# Shaping a minibinder against Rhodothermus Hsp20

The target is the heat shock protein Hsp20 from Rhodothermus.

Target sequence: MADRIYFPGFTTLQREMNRLFDEFLRGAEATTEAPATWTPRADLSETAEAYLIRMDLPGVAKESLDIQFNEGVLTVSGERPAEYEGDQETVRHVERPHGRFFRSFTLPQTIDPAGIKAEMREGVLTIRIPKLAAHQPRKITVE

Starting minibinder: QSFSDWVFRMIQRMQVAMVNFIMNGDEEGLEQAFEDMAEEARRSPRRRRFFRRFRRALMRFLRRFLSR

Modelled complex:
Amino acid sequence: MADRIYFPGFTTLQREMNRLFDEFLRGAEATTEAPATWTPRADLSETAEAYLIRMDLPGVAKESLDIQFNEGVLTVSGERPAEYEGDQETVRHVERPHGRFFRSFTLPQTIDPAGIKAEMREGVLTIRIPKLAAHQPRKITVE
Amino acid sequence: QSFSDWVFRMIQRMQVAMVNFIMNGDEEGLEQAFEDMAEEARRSPRRRRFFRRFRRALMRFLRRFLSR
């Protein structure tokens, strides 16, 4: 899955770093030394003006979200509580993960960090990461 | 501060330091991040054990990544 032959900079580094953290946390959970965690599914896409991240976070309160950008790394973390209560609710089957989550994305230096915006709607977190104006394509008009 | 909160903060800090080291050669920043998180890890035996294991995994990763 990761491309070991190419080191094109941040994209390959992003995959290797995510893999390191996933493997480490999974190993630590196996030894019961790590907190229960889960990894939300996310898409990364690109327009002429921006990169877009859409992340499925149903049941996550936006007040629990922590979105940070530092030195080319965008980190999203938060918590989804287990919602089952002892008010006579009997849990019969569990497939939905709960607990702390985080995802990280290594972004190119061609983005404008000051313009990063995030919005949560219907359980989907959308993060818009604009490109610097000098790195946006232009249409060349033939006159 | 909960152990879970500390774990995620530590990972975030170390990830930023690693990227900066790999991309820009900032070895001092990486060393400082290790020192800062080690100091915070002294707060409890659970943090110390977790950080030592994480540091070992991270250093193994860096050695393999940089050896090529």
């Amino acid at each position: 899955m990761a491309d070991r032959i190419y080191f094109p900079g941040f994209t390959t580094l992003q995959r290797e770093m995510n893999r390191l953290f996933d493997e480490f946390l999974r190993g630590a959970e196996a030894t019961t030394e790590a907190p229960a965690t889960w990894t939300p599914r996310a898409d990364l896409s690109e327009t002429a003006e921006a990169y877009l991240i859409r992340m499925d976070l149903p049941g996550v309160a936006k007040e629990s979200l922590d979105i940070q950008f530092n030195e080319g790394v965008l980190t999203v973390s938060g918590e989804r509580p287990a919602e089952y209560e002892g008010d006579q609710e009997t849990v019969r089957h569990v497939e939905r993960p709960h607990g702390r989550f985080f995802r990280s994305f290594t972004l190119p230096q061609t983005i404008d960090p000051a313009g990063i915006k995030a919005e949560m709607r219907e359980g989907v977190l959308t993060i818009r990461i604009p490109k610097l104006a000098a790195h946006q394509p232009r249409k060349i008009t033939v006159e | 501060q909960s152990f879970s909160d500390w774990v995620f903060r530590m990972i975030q800090r170390m990830q930023v330091a690693m990227v900066n080291f790999i991309m820009n050669g900032d070895e001092e920043g990486l060393e400082q991040a290790f020192e800062d998180m080690a100091e915070e890890a002294r707060r409890s035996p659970r943090r110390r054990r977790f950080f030592r294991r994480f540091r070992r995994a991270l250093m193994r990763f860096l050695r393999r990544f940089l050896s090529r």

All structures and binding outcomes described here are computed predictions, not measurements.

## Helix 1 and its neighbors on helix 3

The first variant combines the binder mutations F3L and M18N, and it ranks lower than the starting design. Originally, Phe3 rests on target Pro35 and Met18 on target Met17. The variant cannot be placed reliably on the target, so its new contacts are unknown. Putting a polar amide where two greasy methionines met is one possible cost.

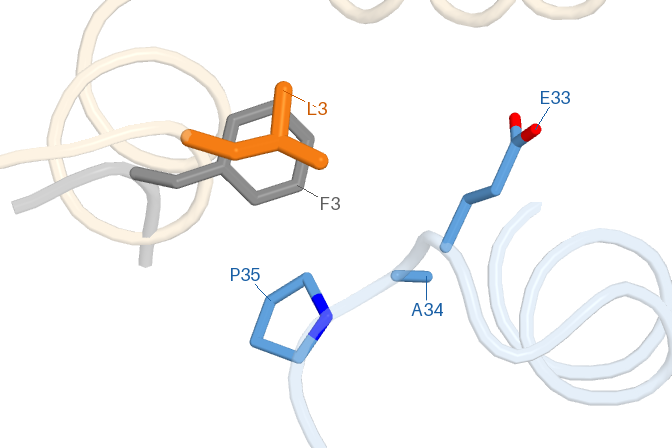
F3L near target Glu33, Ala34 and Pro35, with the old side chain in gray, the new one in orange and target residues in blue. In every panel, a dashed line is a polar contact in that particular model; the text counts only contacts that most of the models share.

F8M with N20H ranks about level with the start, which remains the running best. Binder Phe8 lies against target Thr37, Arg100 and Phe102, and methionine keeps only the last two. Meanwhile, His20 forms hydrogen bonds with target Glu71, which Asn20 only grazed. A loss and a gain may be cancelling out.

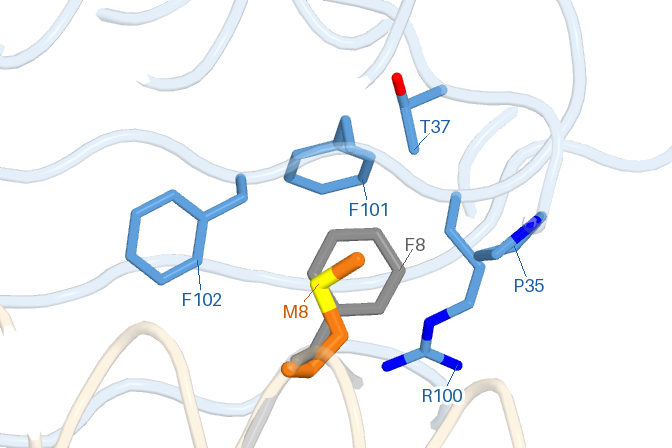
F8M beside target Thr37, Arg100 and Phe102.

V16A with F54L is predicted to be harmless, but brings no gain and is not kept. Alanine gives up most of Val16's contact with target Asn70, Glu71 and Val73. Leu54 covers target Phe21 and Phe24, as phenylalanine did, suggesting that this spot can do without an aromatic ring.

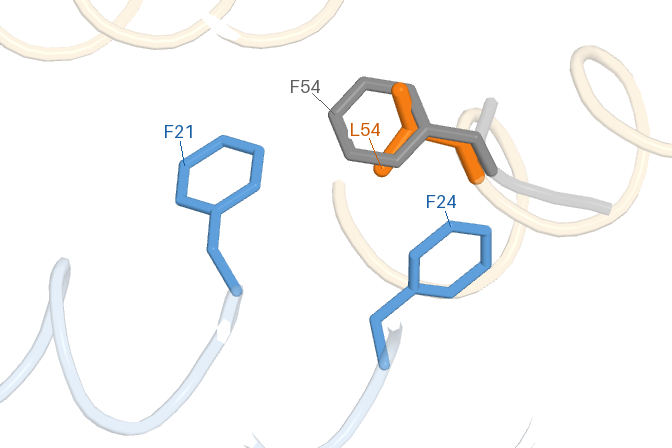
F54L beside target Phe21 and Phe24.

## The strands around target Val73 and Ser104

Q15R with R46K scores below the running best. Binder Gln15 sits among target Met17, Phe21 and Val73 and hydrogen-bonds to target Ser104, while binder Arg46 is at the fringe of the interface. No dependable model of the new complex emerges, but a long, charged arginine plausibly fits poorly in glutamine's largely hydrophobic pocket.

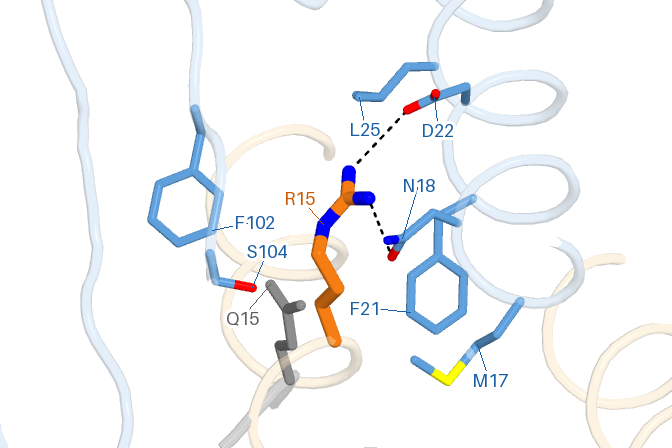
Q15R with target Met17, Phe21 and Ser104.

Q15H with F50L is predicted to bind far better and becomes the running best. His15 retains glutamine's partners, presses against target Ser104 and adds a hydrogen bond to target Thr106. Leu50 keeps Phe50's contacts with target Phe24 and Ala34 and adds Glu33. Histidine's flat ring and polar nitrogens seem well suited to a pocket mixing greasy and hydroxyl-bearing residues, although neither mutation is tested alone.

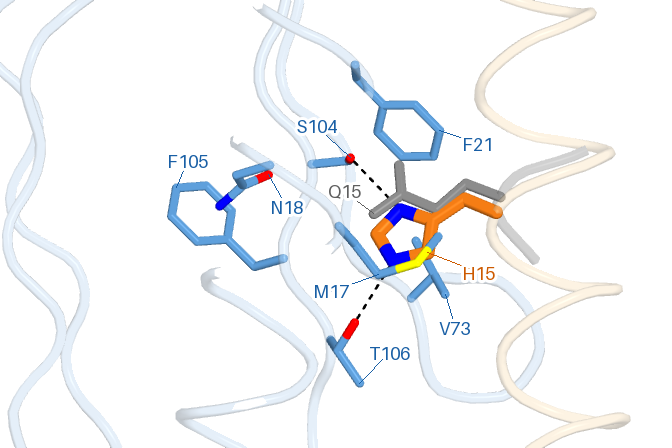
Q15H among target Met17, Phe21, Val73, Ser104 and Thr106.

V16W with F54L ranks far lower than this running best. Trp16 touches target Asn70 and Val73 but loses valine's contact with Glu71, and the binder's neighboring His15 comes away from target Val73. Leu54 again preserves its contacts. Since F54L was tolerated alongside V16A, the likelier culprit is the bulky tryptophan, which may disturb how helix 1 sits on the strands.

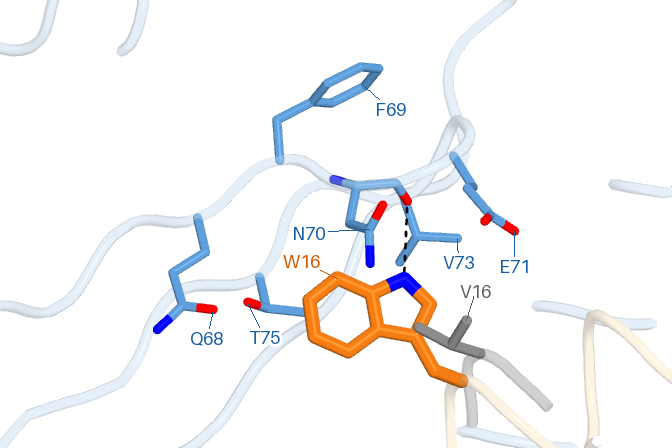
V16W beside target Asn70, Glu71 and Val73.

## Along the target helix

L58I with F65Y scores above the running best, and both mutations are carried forward. Leu58 only brushed target Leu20 and Phe21, and Ile58 has no consistent partner. Tyr65 trades phenylalanine's contacts with target Phe7 and Leu13 for Glu16, an acidic neighbor that may suit its hydroxyl. Binder Met10 and Met18 also pick up target Phe24 and Leu20, respectively, so some of the benefit could be indirect.

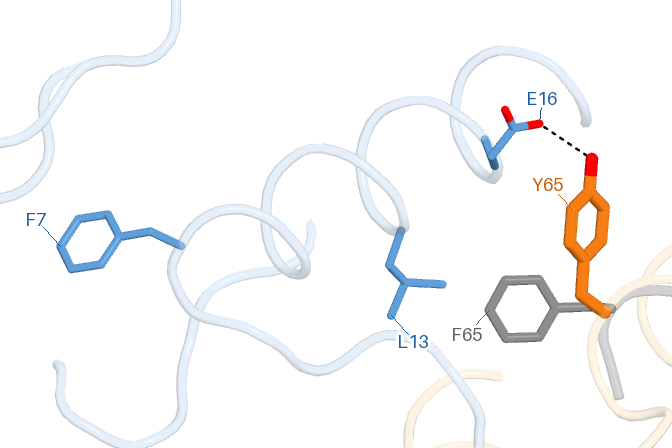
F65Y with target Phe7, Leu13 and Glu16.

M10Q with F54Y is strongly disfavored by the calculation. Met10 lay against target Phe24, which Gln10 hardly reaches. Tyr54 still meets target Phe21 and Phe24, but carries a hydroxyl toward those nonpolar rings. Both mutations add polarity to an oily patch, where polar groups may shed water without finding a replacement partner.

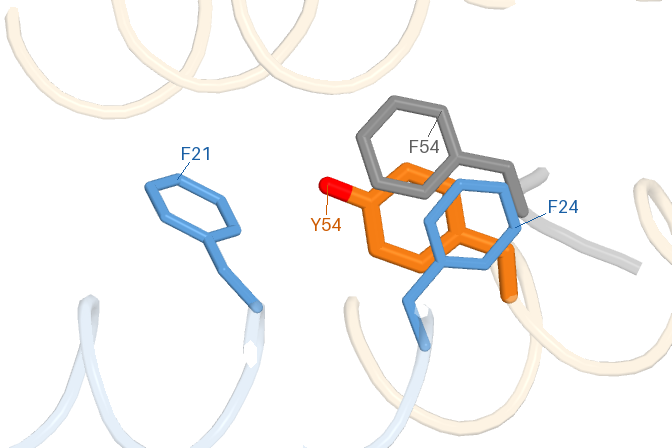
F54Y next to target Phe21 and Phe24.

I11L with A57N also scores far below the running best. Leu11 keeps isoleucine's contacts with target Phe21, Leu25 and Phe102 and even adds Phe24. Asn57, like alanine, only skims target Leu20. These contacts do not explain the drop, though elsewhere binder Arg53 loses its hold on target Phe24 and the Gly27 backbone.

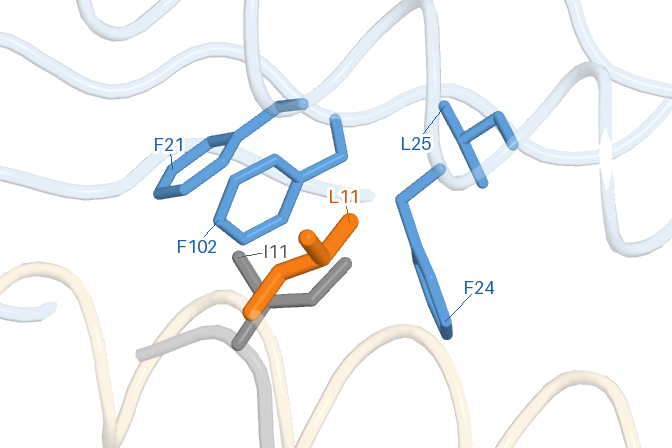
I11L among target Phe21, Phe24, Leu25 and Phe102.

## Between target Phe102 and the Pro35 loop

F3L with F8W is predicted to bind far worse. Leu3 leaves target Pro35, where Phe3 rested. Trp8 reaches that proline and keeps target Thr37, Arg100 and Phe102, but loses Phe8's contacts with Ser77 and Phe101 on the target strands. The larger ring may be unable to settle in the same place.

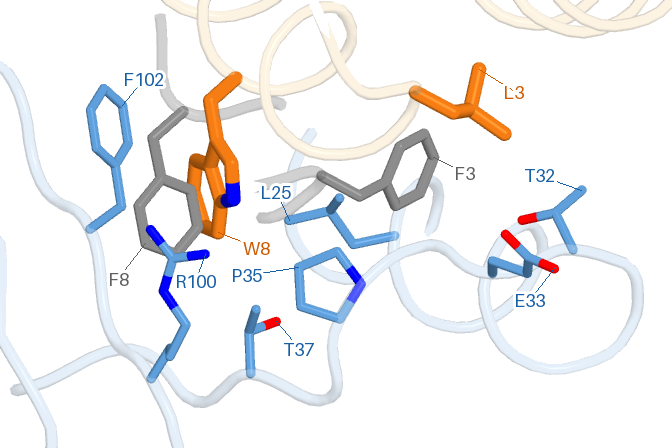
F8W and F3L near target Pro35, Thr37, Arg100 and Phe102.

I11V with L50M ranks far lower too. Valine is a carbon shorter than isoleucine, and it keeps target Phe21 and Phe102 while losing Leu25. Met50 stays on target Phe24 but exchanges Ala34 for Ala28 and Glu33. A gap in the hydrophobic center is a reasonable explanation, though the methionine may contribute.

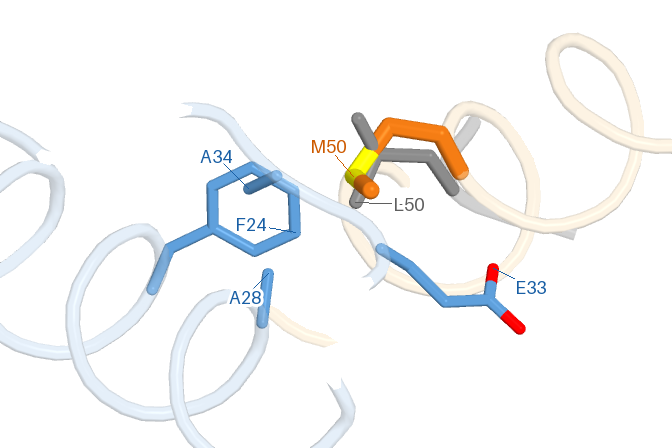
L50M beside target Phe24, Ala28, Glu33 and Ala34.

F3L with A57L is predicted to be helpful and gives a new running best. This time Leu3 holds on to target Pro35 and adds Ala34. Where Ala57 scarcely reached the target, Leu57 lies against its Glu23 and Phe24. F3L also appeared in two disfavored variants, so the extra hydrophobic reach at position 57 is the likelier source of the gain, although it is not isolated.

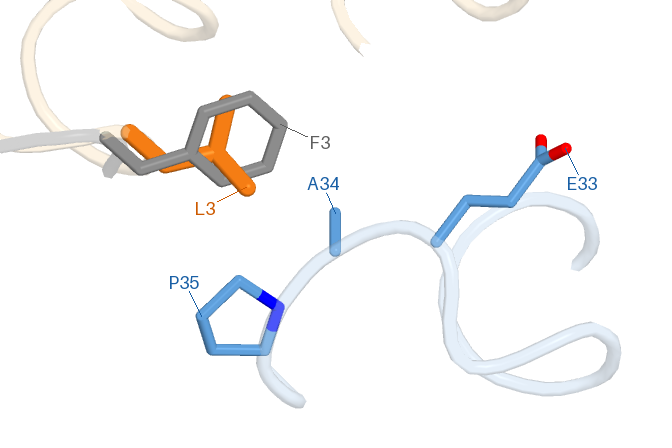
F3L alongside target Glu33, Ala34 and Pro35.

## The charged rim

R49K with L66R scores about the same as the running best and is set aside. Lys49 preserves arginine's salt bridge to target Glu33, as might be expected when the positive charge stays. Leucine and arginine at position 66 both make only glancing contact near target Arg4, so there seems little to lose there.

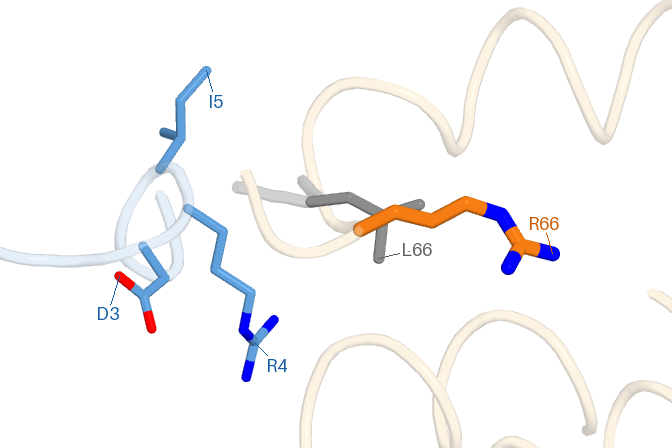
L66R near target Asp3, Arg4 and Ile5.

S4R with R53N is predicted to be harmful. Binder Ser4 sat against target Arg100. Its replacement gains contact with target Pro35 but brings two positive charges close together. Asn53 gives up everything Arg53 did on the target: contact with Phe24, a hydrogen bond to Thr31 and a salt bridge with Glu33. Either the repulsion or the lost interactions could account for the result.

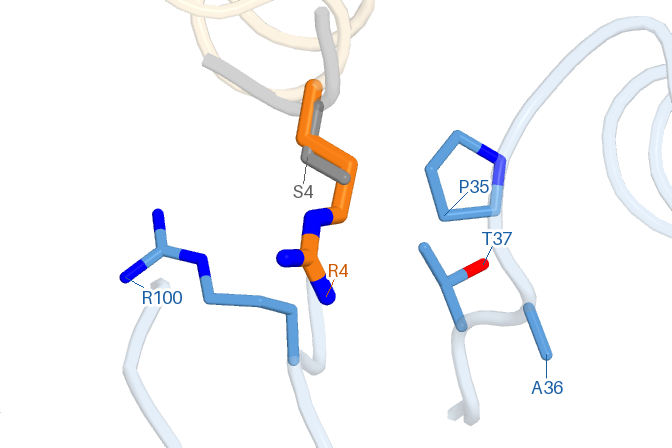
S4R beside target Pro35, Thr37 and Arg100.

## The ends of helix 1

L3Q with F8M scores far below the running best. Gln3 leaves leucine's place on target Ala34 and Pro35 for Phe24, and Met8 retains only target Phe102 from Phe8's broad footprint. The whole binder shifts, with its Ile11 losing target Phe24 and Leu25. F8M was tolerated with N20H in the starting design, so its cost may depend on context, including a nonpolar anchor at position 3.

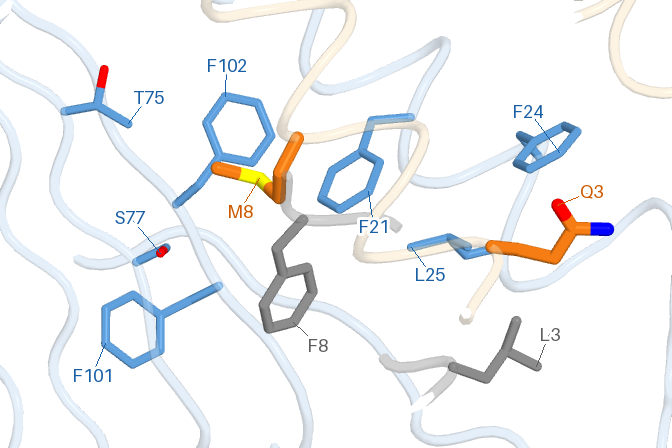
F8M and L3Q with target Phe24, Leu25, Ser77, Phe101 and Phe102.

V7P with G25L ranks lower and is not kept. Pro7, like valine, makes only light contact around target Phe24 and Leu25. Binder Gly25 grazed target Ile5, and its leucine replacement finds no lasting partner. Proline lacks the backbone hydrogen that a helix uses for bonding, so it may distort helix 1, which would fit binder Leu3 losing target Ala34 and Pro35. Replacing a flexible loop glycine could add strain.

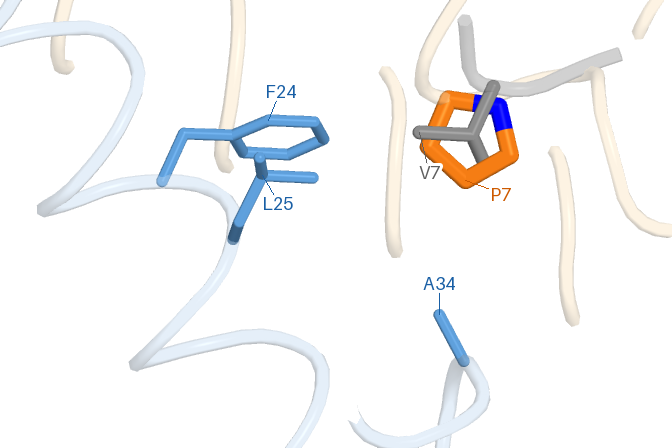
V7P near target Phe24, Leu25 and Ala34.

## The interface as a whole

The best design overall carries F3L, Q15H, F50L, A57L, L58I and F65Y. It is predicted to bind far better than the start, and its interface is modelled with confidence.

Final sequence: QSLSDWVFRMIQRMHVAMVNFIMNGDEEGLEQAFEDMAEEARRSPRRRRLFRRFRRLIMRFLRRYLSR

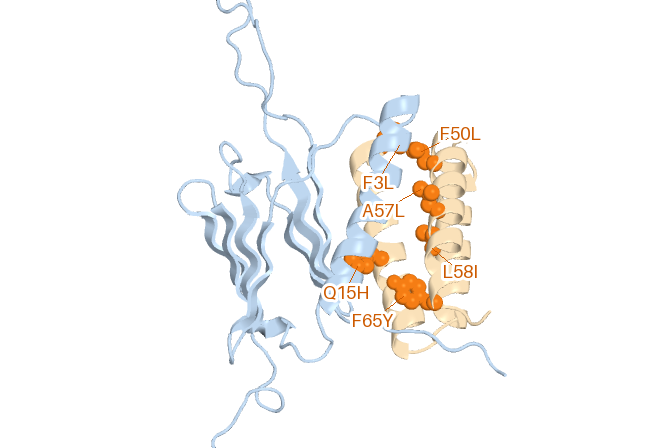
The final complex, with the target in pale blue, the binder in pale orange and side chains that differ from the start as orange spheres.

The predictions favor a closely fitted hydrophobic center. On binder helix 1, Phe8 spreads over the target strands around Phe102, and Ile11 links that residue to target Phe21, Phe24 and Leu25. On helix 3, Leu50, Phe54 and Leu57 surround target Phe24, while binder Met18 and Phe61 cover target Met17 and Leu20. A nonpolar residue at binder position 3 suits the target's Pro35 loop.

Polar side chains are favored where they have partners. Binder His15 hydrogen-bonds to target Ser104 and Thr106, Gln12 to target Gln68 and Thr75, and Tyr65 to target Glu16. Positive charges at binder positions 49 and 53 complement target Glu33, and binder Asp5 pairs with target Arg100.

Because the mutations come in pairs, the cautions are inferences. The calculations lean against added polarity at binder positions 10, 18, 54 and 57, tryptophan at 8 or 16, arginine at 4 or 15, and proline within helix 1. They also favor leaving Ile11 and Arg53 as they are.